Side-chain swaps in a minibinder against a RelE/ParE family toxin

A tyrosine stands among acidic residues on one helix of the target, a type II toxin-antitoxin system RelE/ParE family toxin from Bacteroidales. The site runs from that helix across neighbouring strands to the end of the chain, and the binder is a helical protein of 76 residues. All structures and changes in binding here are computed; none is measured.

Target sequence: MREVLISSSVSNKIDDLKDYLIFELKLSEEAAMRRIDRISDFLTSLHVSVDYPLCRFRKWRLLGYRCAVFEKRWVFAYELFEDGIIVKDMFHVSLLVE

Starting binder: MSDEDLKELGGSPAFKELMAQAPYLTPREFVELAKRLFAGSSEPIRKLVNSGKTEEEAESVVEFFAFQAHVVRKNQ

Here is the predicted structure of the unmutated complex.
């Protein structure tokens, strides 16, 4: 079973998303947590899922990163290592225009 | 888009003007205004505002800008 590690950059962006859901979209803390839990479940699932293709975005493709897409809105760039996965970055899909 | 590009975006008068109008605009109207306000900006920013060609894409652009506005306010 592969370990899934989350970089501090991704952790911070997930925290920003939680704050946005609560303070801008006015979700209850419970509702915001449920959406964050879906992200956590998605990232955890990478330990058993078939790997996503290499990112089409040139910067990440050259680094060998794979891009996992969550709910058509958020992209997680991740890298494989011997017994695990490191999620290196998180972007909104609007930033991936080439 | 680099961190420098995000700073350029979030620190501009155009960003403030756009977000002030956002509650009164449909997603497509938002994107059209954004195209005008950022026409003189760097290529990464121009590409972003030109990416909202369908309704779904326009909604995605609005969501990004709203999220970025929150991040900017949090960091002040």
């Amino acid at each position: 079973m592969r370990e899934v590690l989350i970089s501090s950059s991704v952790s911070n962006k997930i925290d920003d998303l939680k704050d946005y859901l609560i303070f801008e979209l006015k979700l209850s803390e419970e509702a915001a947590m449920r959406r964050i839990d879906r992200i956590s479940d998605f990232l955890t699932s990478l330990h058993v899922s078939v790997d996503y293709p290499l990112c089409r975005f040139r910067k990440w493709r050259l680094l060998g990163y794979r891009c996992a897409v969550f709910e058509k809105r958020w992209v997680f760039a991740y890298e494989l290592f011997e017994d695990g996965i490191i999620v290196k970055d998180m972007f909104h899909v609007s930033l991936l225009v080439e | 888009m680099s961190d420098e590009d995000l700073k350029e975006l979030g620190g501009s008068p155009a960003f403030k003007e756009l977000m002030a109008q956002a509650p009164y605009l449909t997603p497509r109207e938002f994107v059209e205004l954004a195209k005008r306000l950022f026409a003189g900006s760097s290529e990464p920013i121009r590409k972003l505002v030109n990416s909202g060609k369908t309704e779904e894409e326009a909604e995605s652009v609005v969501e990004f800008f709203a999220f970025q506005a929150h991040v900017v306010r949090k960091n002040q």

The starting binder, which is the first running best, lays its fifth helix along the site. Its F67 and H70 meet the tyrosine, target Y20, while its S60, E63 and F64 lie against the region around target H92 and S94.

1. E56D shortens an acidic side chain on the binder's fifth helix that only grazes target K72 and R73. Predicted binding after the swap is worse than that of the running best. The variant cannot be placed reliably on the target, and such faint original contacts do not explain the loss.

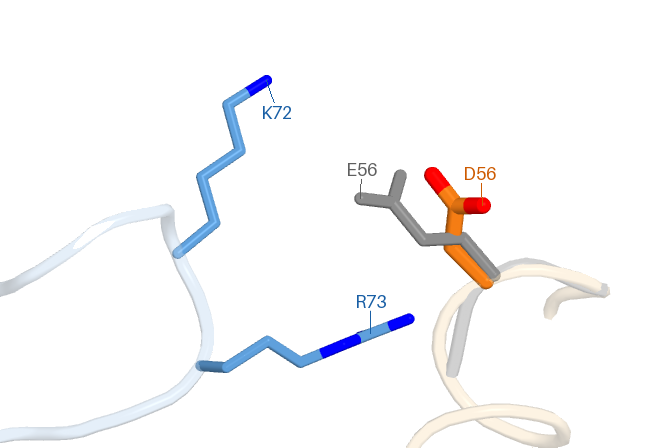
E56D laid onto the earlier design's pose beside target K72 and R73, with the old side chain gray, the new one orange and target residues blue. Each close-up shows one of several predicted models, with close polar atoms joined by dashes; only those that persist from model to model count as bonds in the text.

2. K47R/L48F/A66V enlarges binder residues that rest against target V97, S94 and Y20, respectively. The set is likely detrimental to binding, and its placement is uncertain. Added bulk may crowd the interface, but no single swap can be blamed.

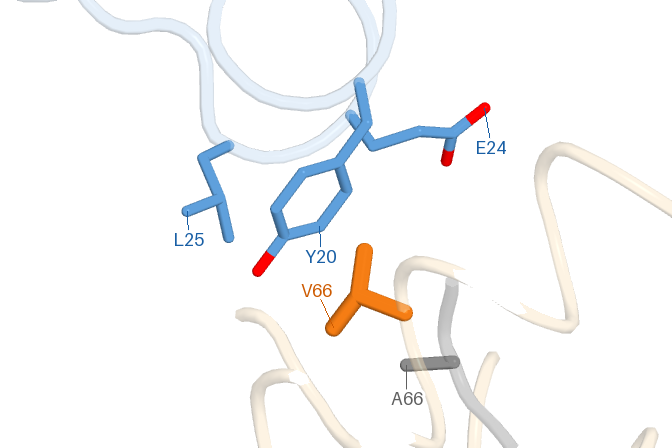
A66V with target Y20, E24 and L25.

3. V31Q/S60A/H70F/R73K changes binder V31, which has no lasting target contact, and three polar residues. Binder S60 hydrogen-bonds to target S94, H70 to target E24 and the Y20 backbone, and binder R73 forms a salt bridge with E24. Predicted binding suffers, with no dependable pose. Several polar interactions are disturbed together, so the cause is unresolved.

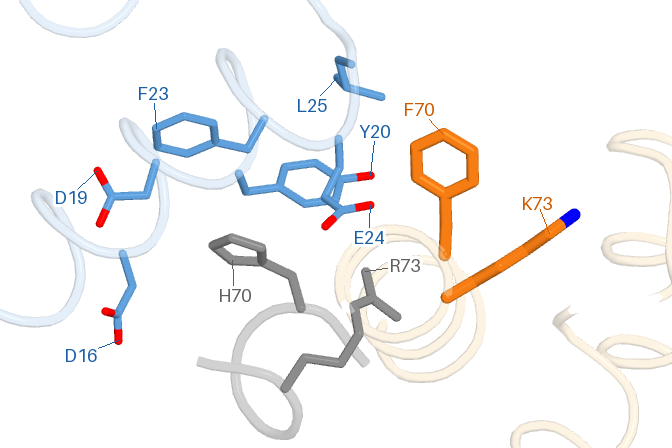
H70F and R73K laid onto the earlier design's pose, near target D19, Y20, F23 and E24.

4. H70F alone replaces the binder histidine that lies against target D19, Y20 and E24 and hydrogen-bonds to the latter two. Following the swap, modelled binding is enhanced, and this becomes the running best. F70 gives up the hydrogen bonds but keeps those neighbours and adds target F23, while binder A66 loses touch with Y20. A nonpolar ring probably suits the aromatic surface of Y20 and F23 better, and it is cheaper to pull out of water than histidine.

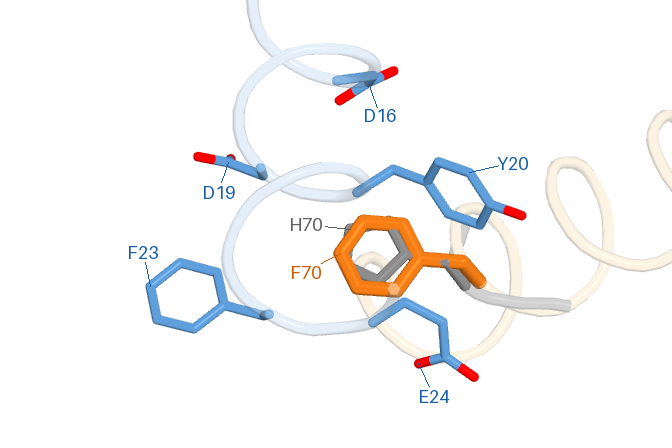
H70F with target D16, D19, Y20, F23 and E24.

5. S51A/E56D/S60A/V61L acts on the binder's fourth and fifth helices. In the running best, S51 brushes target V97, S60 brushes target H92, V93 and S94, and E56 and V61 make no steady contact. The resulting complex is likely tighter, and all four swaps are carried forward.

D56 now forms a salt bridge with target R73. A60 sits against that arginine and hydrogen-bonds through its backbone to S94, while A51 and L61 lightly touch V97 and S94. Binder E63 gains contact with target R73 and binder F64 with S94, though binder M1 and L48 leave L95, and E63 leaves H92. A closer fit around the arginine may explain the gain, but the credit is shared. E56D fares worse alone in variant 1, so its value appears to depend on context.

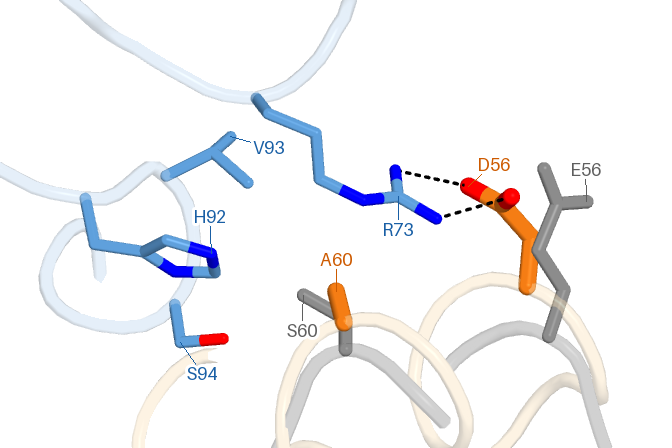
S60A and E56D with target R73, H92, V93 and S94.

6. M1I/L61E/F67M alters binder M1 and L61, which skim target L95 and S94, and F67, which nestles among target D16, L17, Y20 and W74. Predicted binding is far worse than that of the running best, and no reliable pose emerges. Exchanging a rigid ring for a flexible chain is a plausible cause, although the new charge at binder position 61 could also contribute.

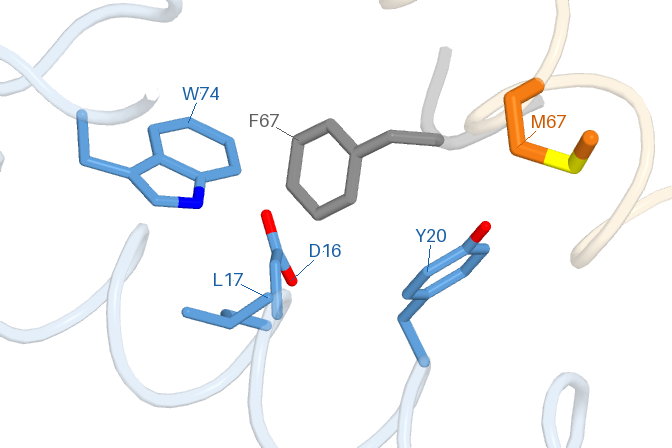
F67M laid onto the earlier design's pose among target D16, L17, Y20 and W74.

7. D3E/P44A/G52P changes residues in the binder's first helix, fourth helix and a loop, none in steady contact with the target. The set is likely beneficial for binding and joins the running best. The new residues also stay off the target, but binder M1 regains L95 and F70 settles more consistently against E24. The effect is presumably indirect, perhaps through proline stiffening the loop; the contacts do not establish a cause.

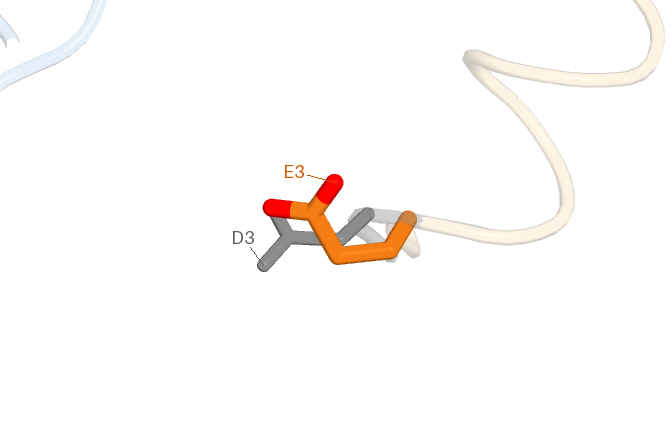
D3E, with no target residue close enough to be drawn.

8. G40N/F67I/R73K changes a binder loop glycine away from the interface, the ring beside target Y20 and W74, and the binder arginine paired with target E24. Computed binding suffers heavily, and the variant has no trustworthy placement. Lysine keeps the positive charge, which makes the lost ring the more obvious suspect, though the swaps are not separated here.

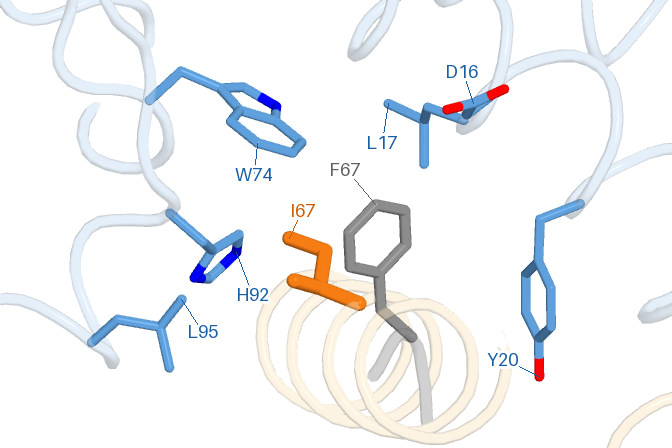
F67I with target D16, L17, Y20, W74, H92 and L95.

9. F67I alone puts a branched aliphatic side chain in place of the binder ring that touches target D16, L17, Y20 and W74. Following the swap, predicted binding is greatly reduced, again without a dependable pose. This swap would be enough to account for variant 8. Isoleucine is hydrophobic, but probably lacks the reach and flat face to fill the space by Y20 and W74.

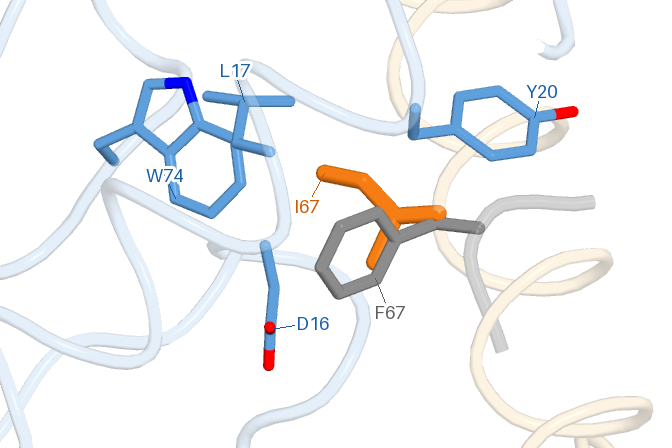
F67I with target D16, L17, Y20 and W74.

10. L48F/L61F/R73Y brings in aromatic rings. Binder L48 rests on target S94, the L61 backbone now hydrogen-bonds to that serine, and binder R73 pairs with target E24. The complex is likely far looser than with the running best, and its geometry is uncertain. Tyrosine cannot keep the salt bridge, and the phenylalanines may crowd the area around S94.

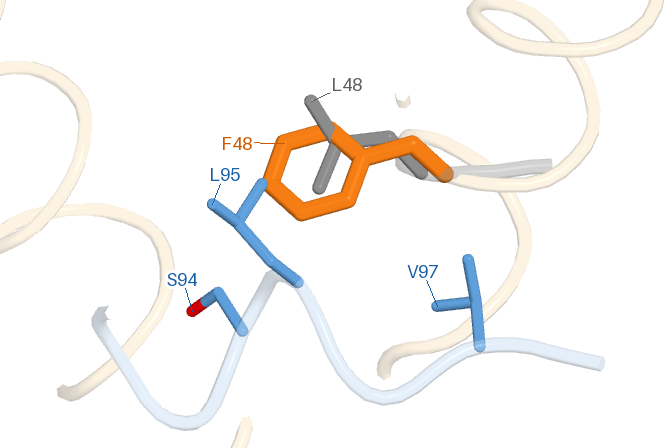
L48F laid onto the earlier design's pose near target S94, L95 and V97.

11. L48N/E63L/R73E replaces the binder leucine on target S94 and both binder E63 and R73, which form salt bridges with target R73 and E24, respectively. Modelled binding is far worse than that of the running best, with no convincing pose. Charge mismatch is a likely contributor: leucine offers the target arginine no partner, and the new glutamate would face another acid.

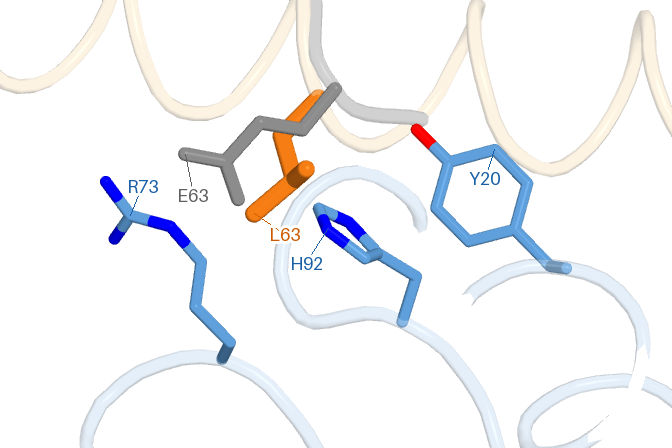
E63L laid onto the earlier design's pose near target Y20, R73 and H92.

12. D56N/L61F/V71A/K74Q touches both ends of the binder's fifth helix. D56 pairs with target R73, the L61 backbone bonds to target S94, V71 grazes target D16, and binder K74 bridges to target D16 and D19. The set is likely very detrimental to binding, and placement is unreliable. Neutral amides cannot replace those salt bridges, which may explain the loss, although L61F also appears in the poorly faring variant 10.

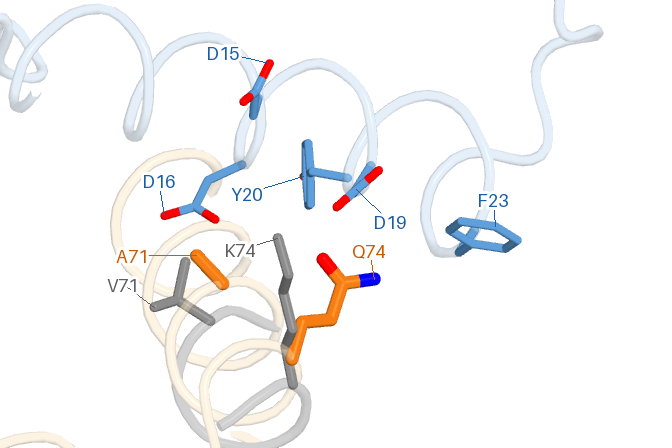
K74Q and V71A laid onto the earlier design's pose near target D16, D19 and Y20.

13. L48F/V49L/A60Q/A66H enlarges binder L48 on target S94, V49 off the interface, A60 against target R73 and S94, and A66, which is back against target Y20. Predicted binding suffers badly.

There are new contacts: F48 reaches target L95, binder A51 meets V97, and Q60 touches target R73 and V93 and hydrogen-bonds to the K72 backbone. However, the backbone bonds from binder positions 60 and 61 to S94 disappear, binder F64 leaves S94, and M1 leaves L95. H66 only skims Y20, and L49 stays clear of the target. The larger side chains may be holding the helix away from S94.

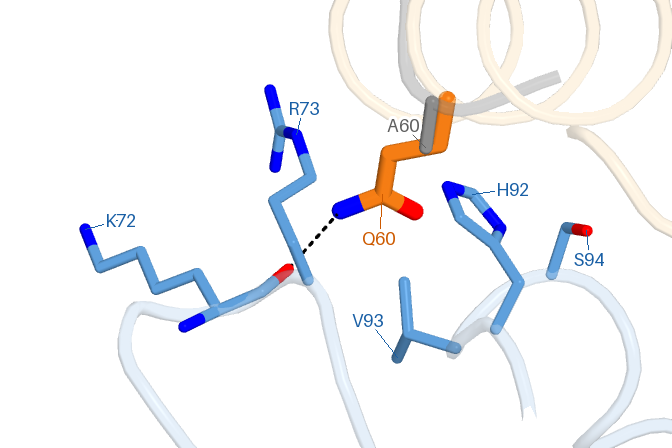
A60Q with target K72, R73, H92, V93 and S94.

14. M1R/A60N/F64H makes nonpolar binder residues polar. M1 lies on target L95, A60 by target R73 and S94, and F64 across target H92, S94 and L95. Following these swaps, computed binding is sharply reduced.

The pose shifts, leaving R1 grazing target K59, N60 in faint contact around S94, and H64 on H92 alone. Binder D56 loses its salt bridge, L61 its backbone bond, and F70 its contact with E24. Uncovering L95 and enlarging position 60 could each unseat the helix.

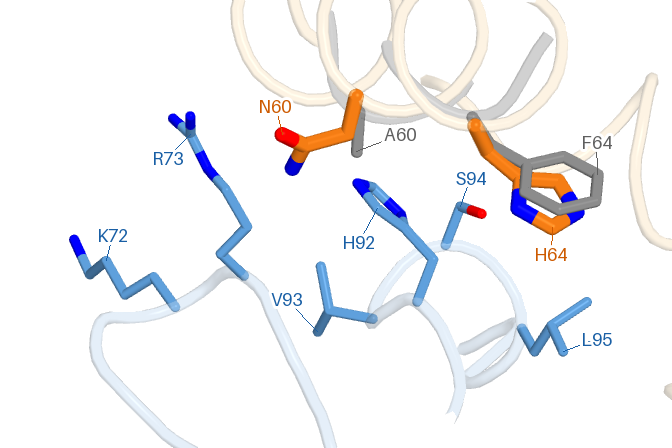
A60N and F64H with target K72, R73, H92, V93, S94 and L95.

15. A66K puts a long, charged side chain where the binder's alanine touches target Y20. The complex is likely no different in strength, and the running best keeps alanine. K66 hardly meets Y20 and forms no salt bridge, so it probably extends into solvent. Size alone at this position therefore seems a weak explanation for variants 2 and 13.

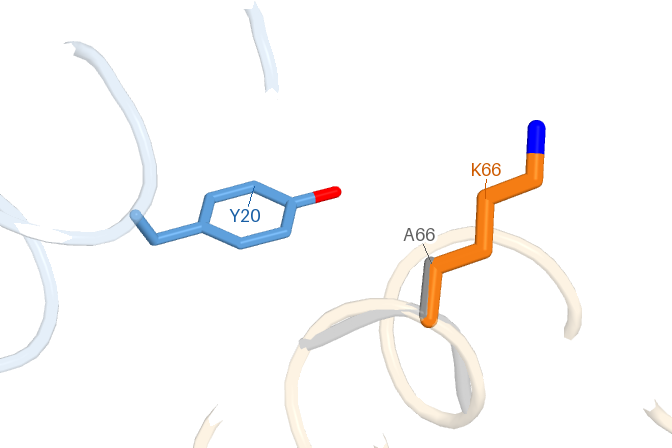
A66K beside target Y20.

16. F67L sets leucine in place of the binder phenylalanine among target D16, L17, Y20 and W74. Predicted binding is far worse than that of the running best, and no firm pose is found. Together with F67I, this suggests that the pocket needs the size and shape of the ring as well as its hydrophobicity.

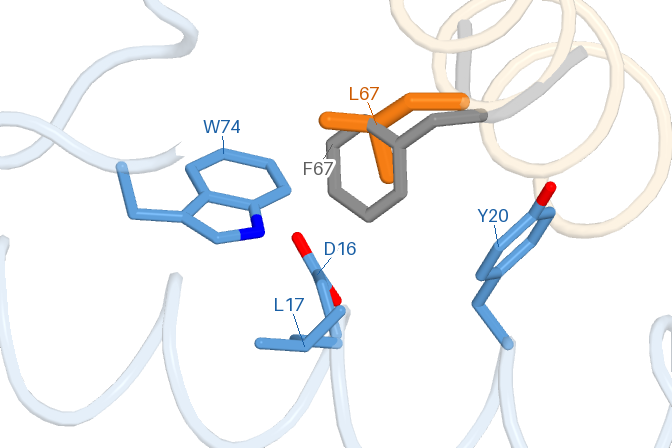
F67L laid onto the earlier design's pose among target D16, L17, Y20 and W74.

17. E63R/F64Y/A66W changes the binder glutamate paired with target R73, the phenylalanine over target H92, S94 and L95, and the alanine at target Y20. The set is likely highly detrimental to binding, with placement in doubt. Arginine facing arginine should repel, though the added hydroxyl or the bulky tryptophan may share the blame.

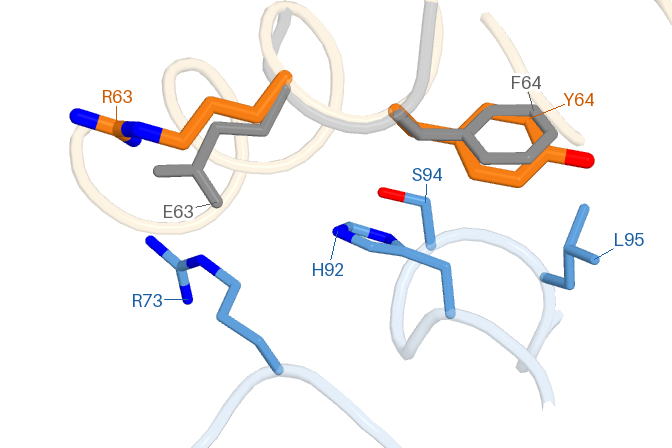
E63R and F64Y laid onto the earlier design's pose near target R73, H92, S94 and L95.

18. L48E/E63I/F67W/F70V replaces binder L48 on target S94, E63 at target R73, F67 by target L17, Y20 and W74, and F70 over target Y20 and F23. Modelled binding suffers severely.

The binder adopts a different pose. E48 now pairs with target R73, I63 meets target L17, L21 and R35, W67 lies among target K13, L17, W74 and M90, and V70 touches D16 and Y20 but not F23. These contacts apparently do not repay the loss of the original fit, and the rearrangement prevents judging tryptophan on its own.

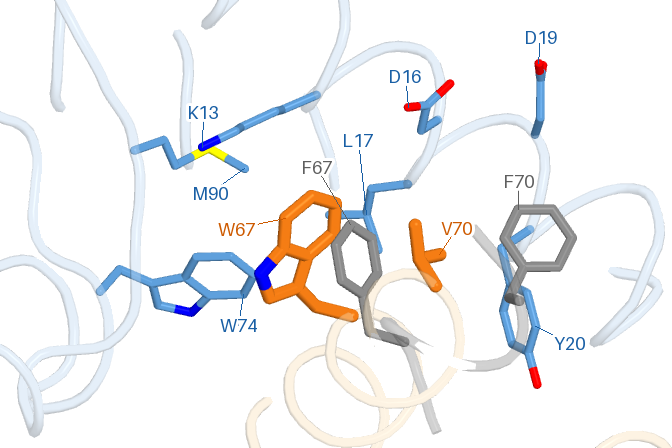
F67W and F70V with target K13, D16, L17, D19, Y20, W74 and M90.

The overall best is variant 7, which carries D3E/P44A/S51A/G52P/E56D/S60A/V61L/H70F. It is predicted to bind far better than the starting design, and its interface is modelled with confidence.

Final binder: MSEEDLKELGGSPAFKELMAQAPYLTPREFVELAKRLFAGSSEAIRKLVNAPKTEDEAEALVEFFAFQAFVVRKNQ

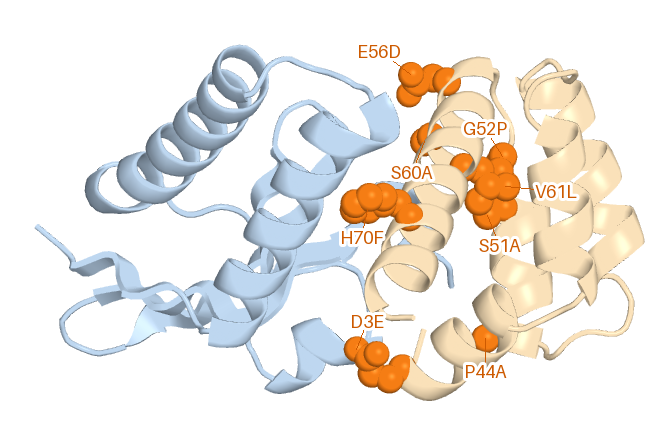
The whole final complex, with the target pale blue, the binder pale orange and side chains that differ from the start as orange spheres.

Against this target, the predictions favor a helix that presents phenylalanine at binder position 67, among target L17, Y20 and W74, and at position 70, across target Y20 and F23. Single swaps support both: phenylalanine fares far better than leucine or isoleucine at 67, and better than histidine at 70. Position 66 accepts either alanine or lysine.

The remaining preferences rest on combined swaps and are less certain. The predictions favor keeping binder F64 over target H92 and L95, with a small residue at 60 and leucines at 48 and 61, where the backbone of the fifth helix approaches target S94. They also favor matched charges: binder D56 and E63 for target R73, binder R73 for target E24, and binder K74 for target D16 and D19. The changes to avoid are removing the ring at 67, neutralizing or reversing those charges, and adding bulk near target S94.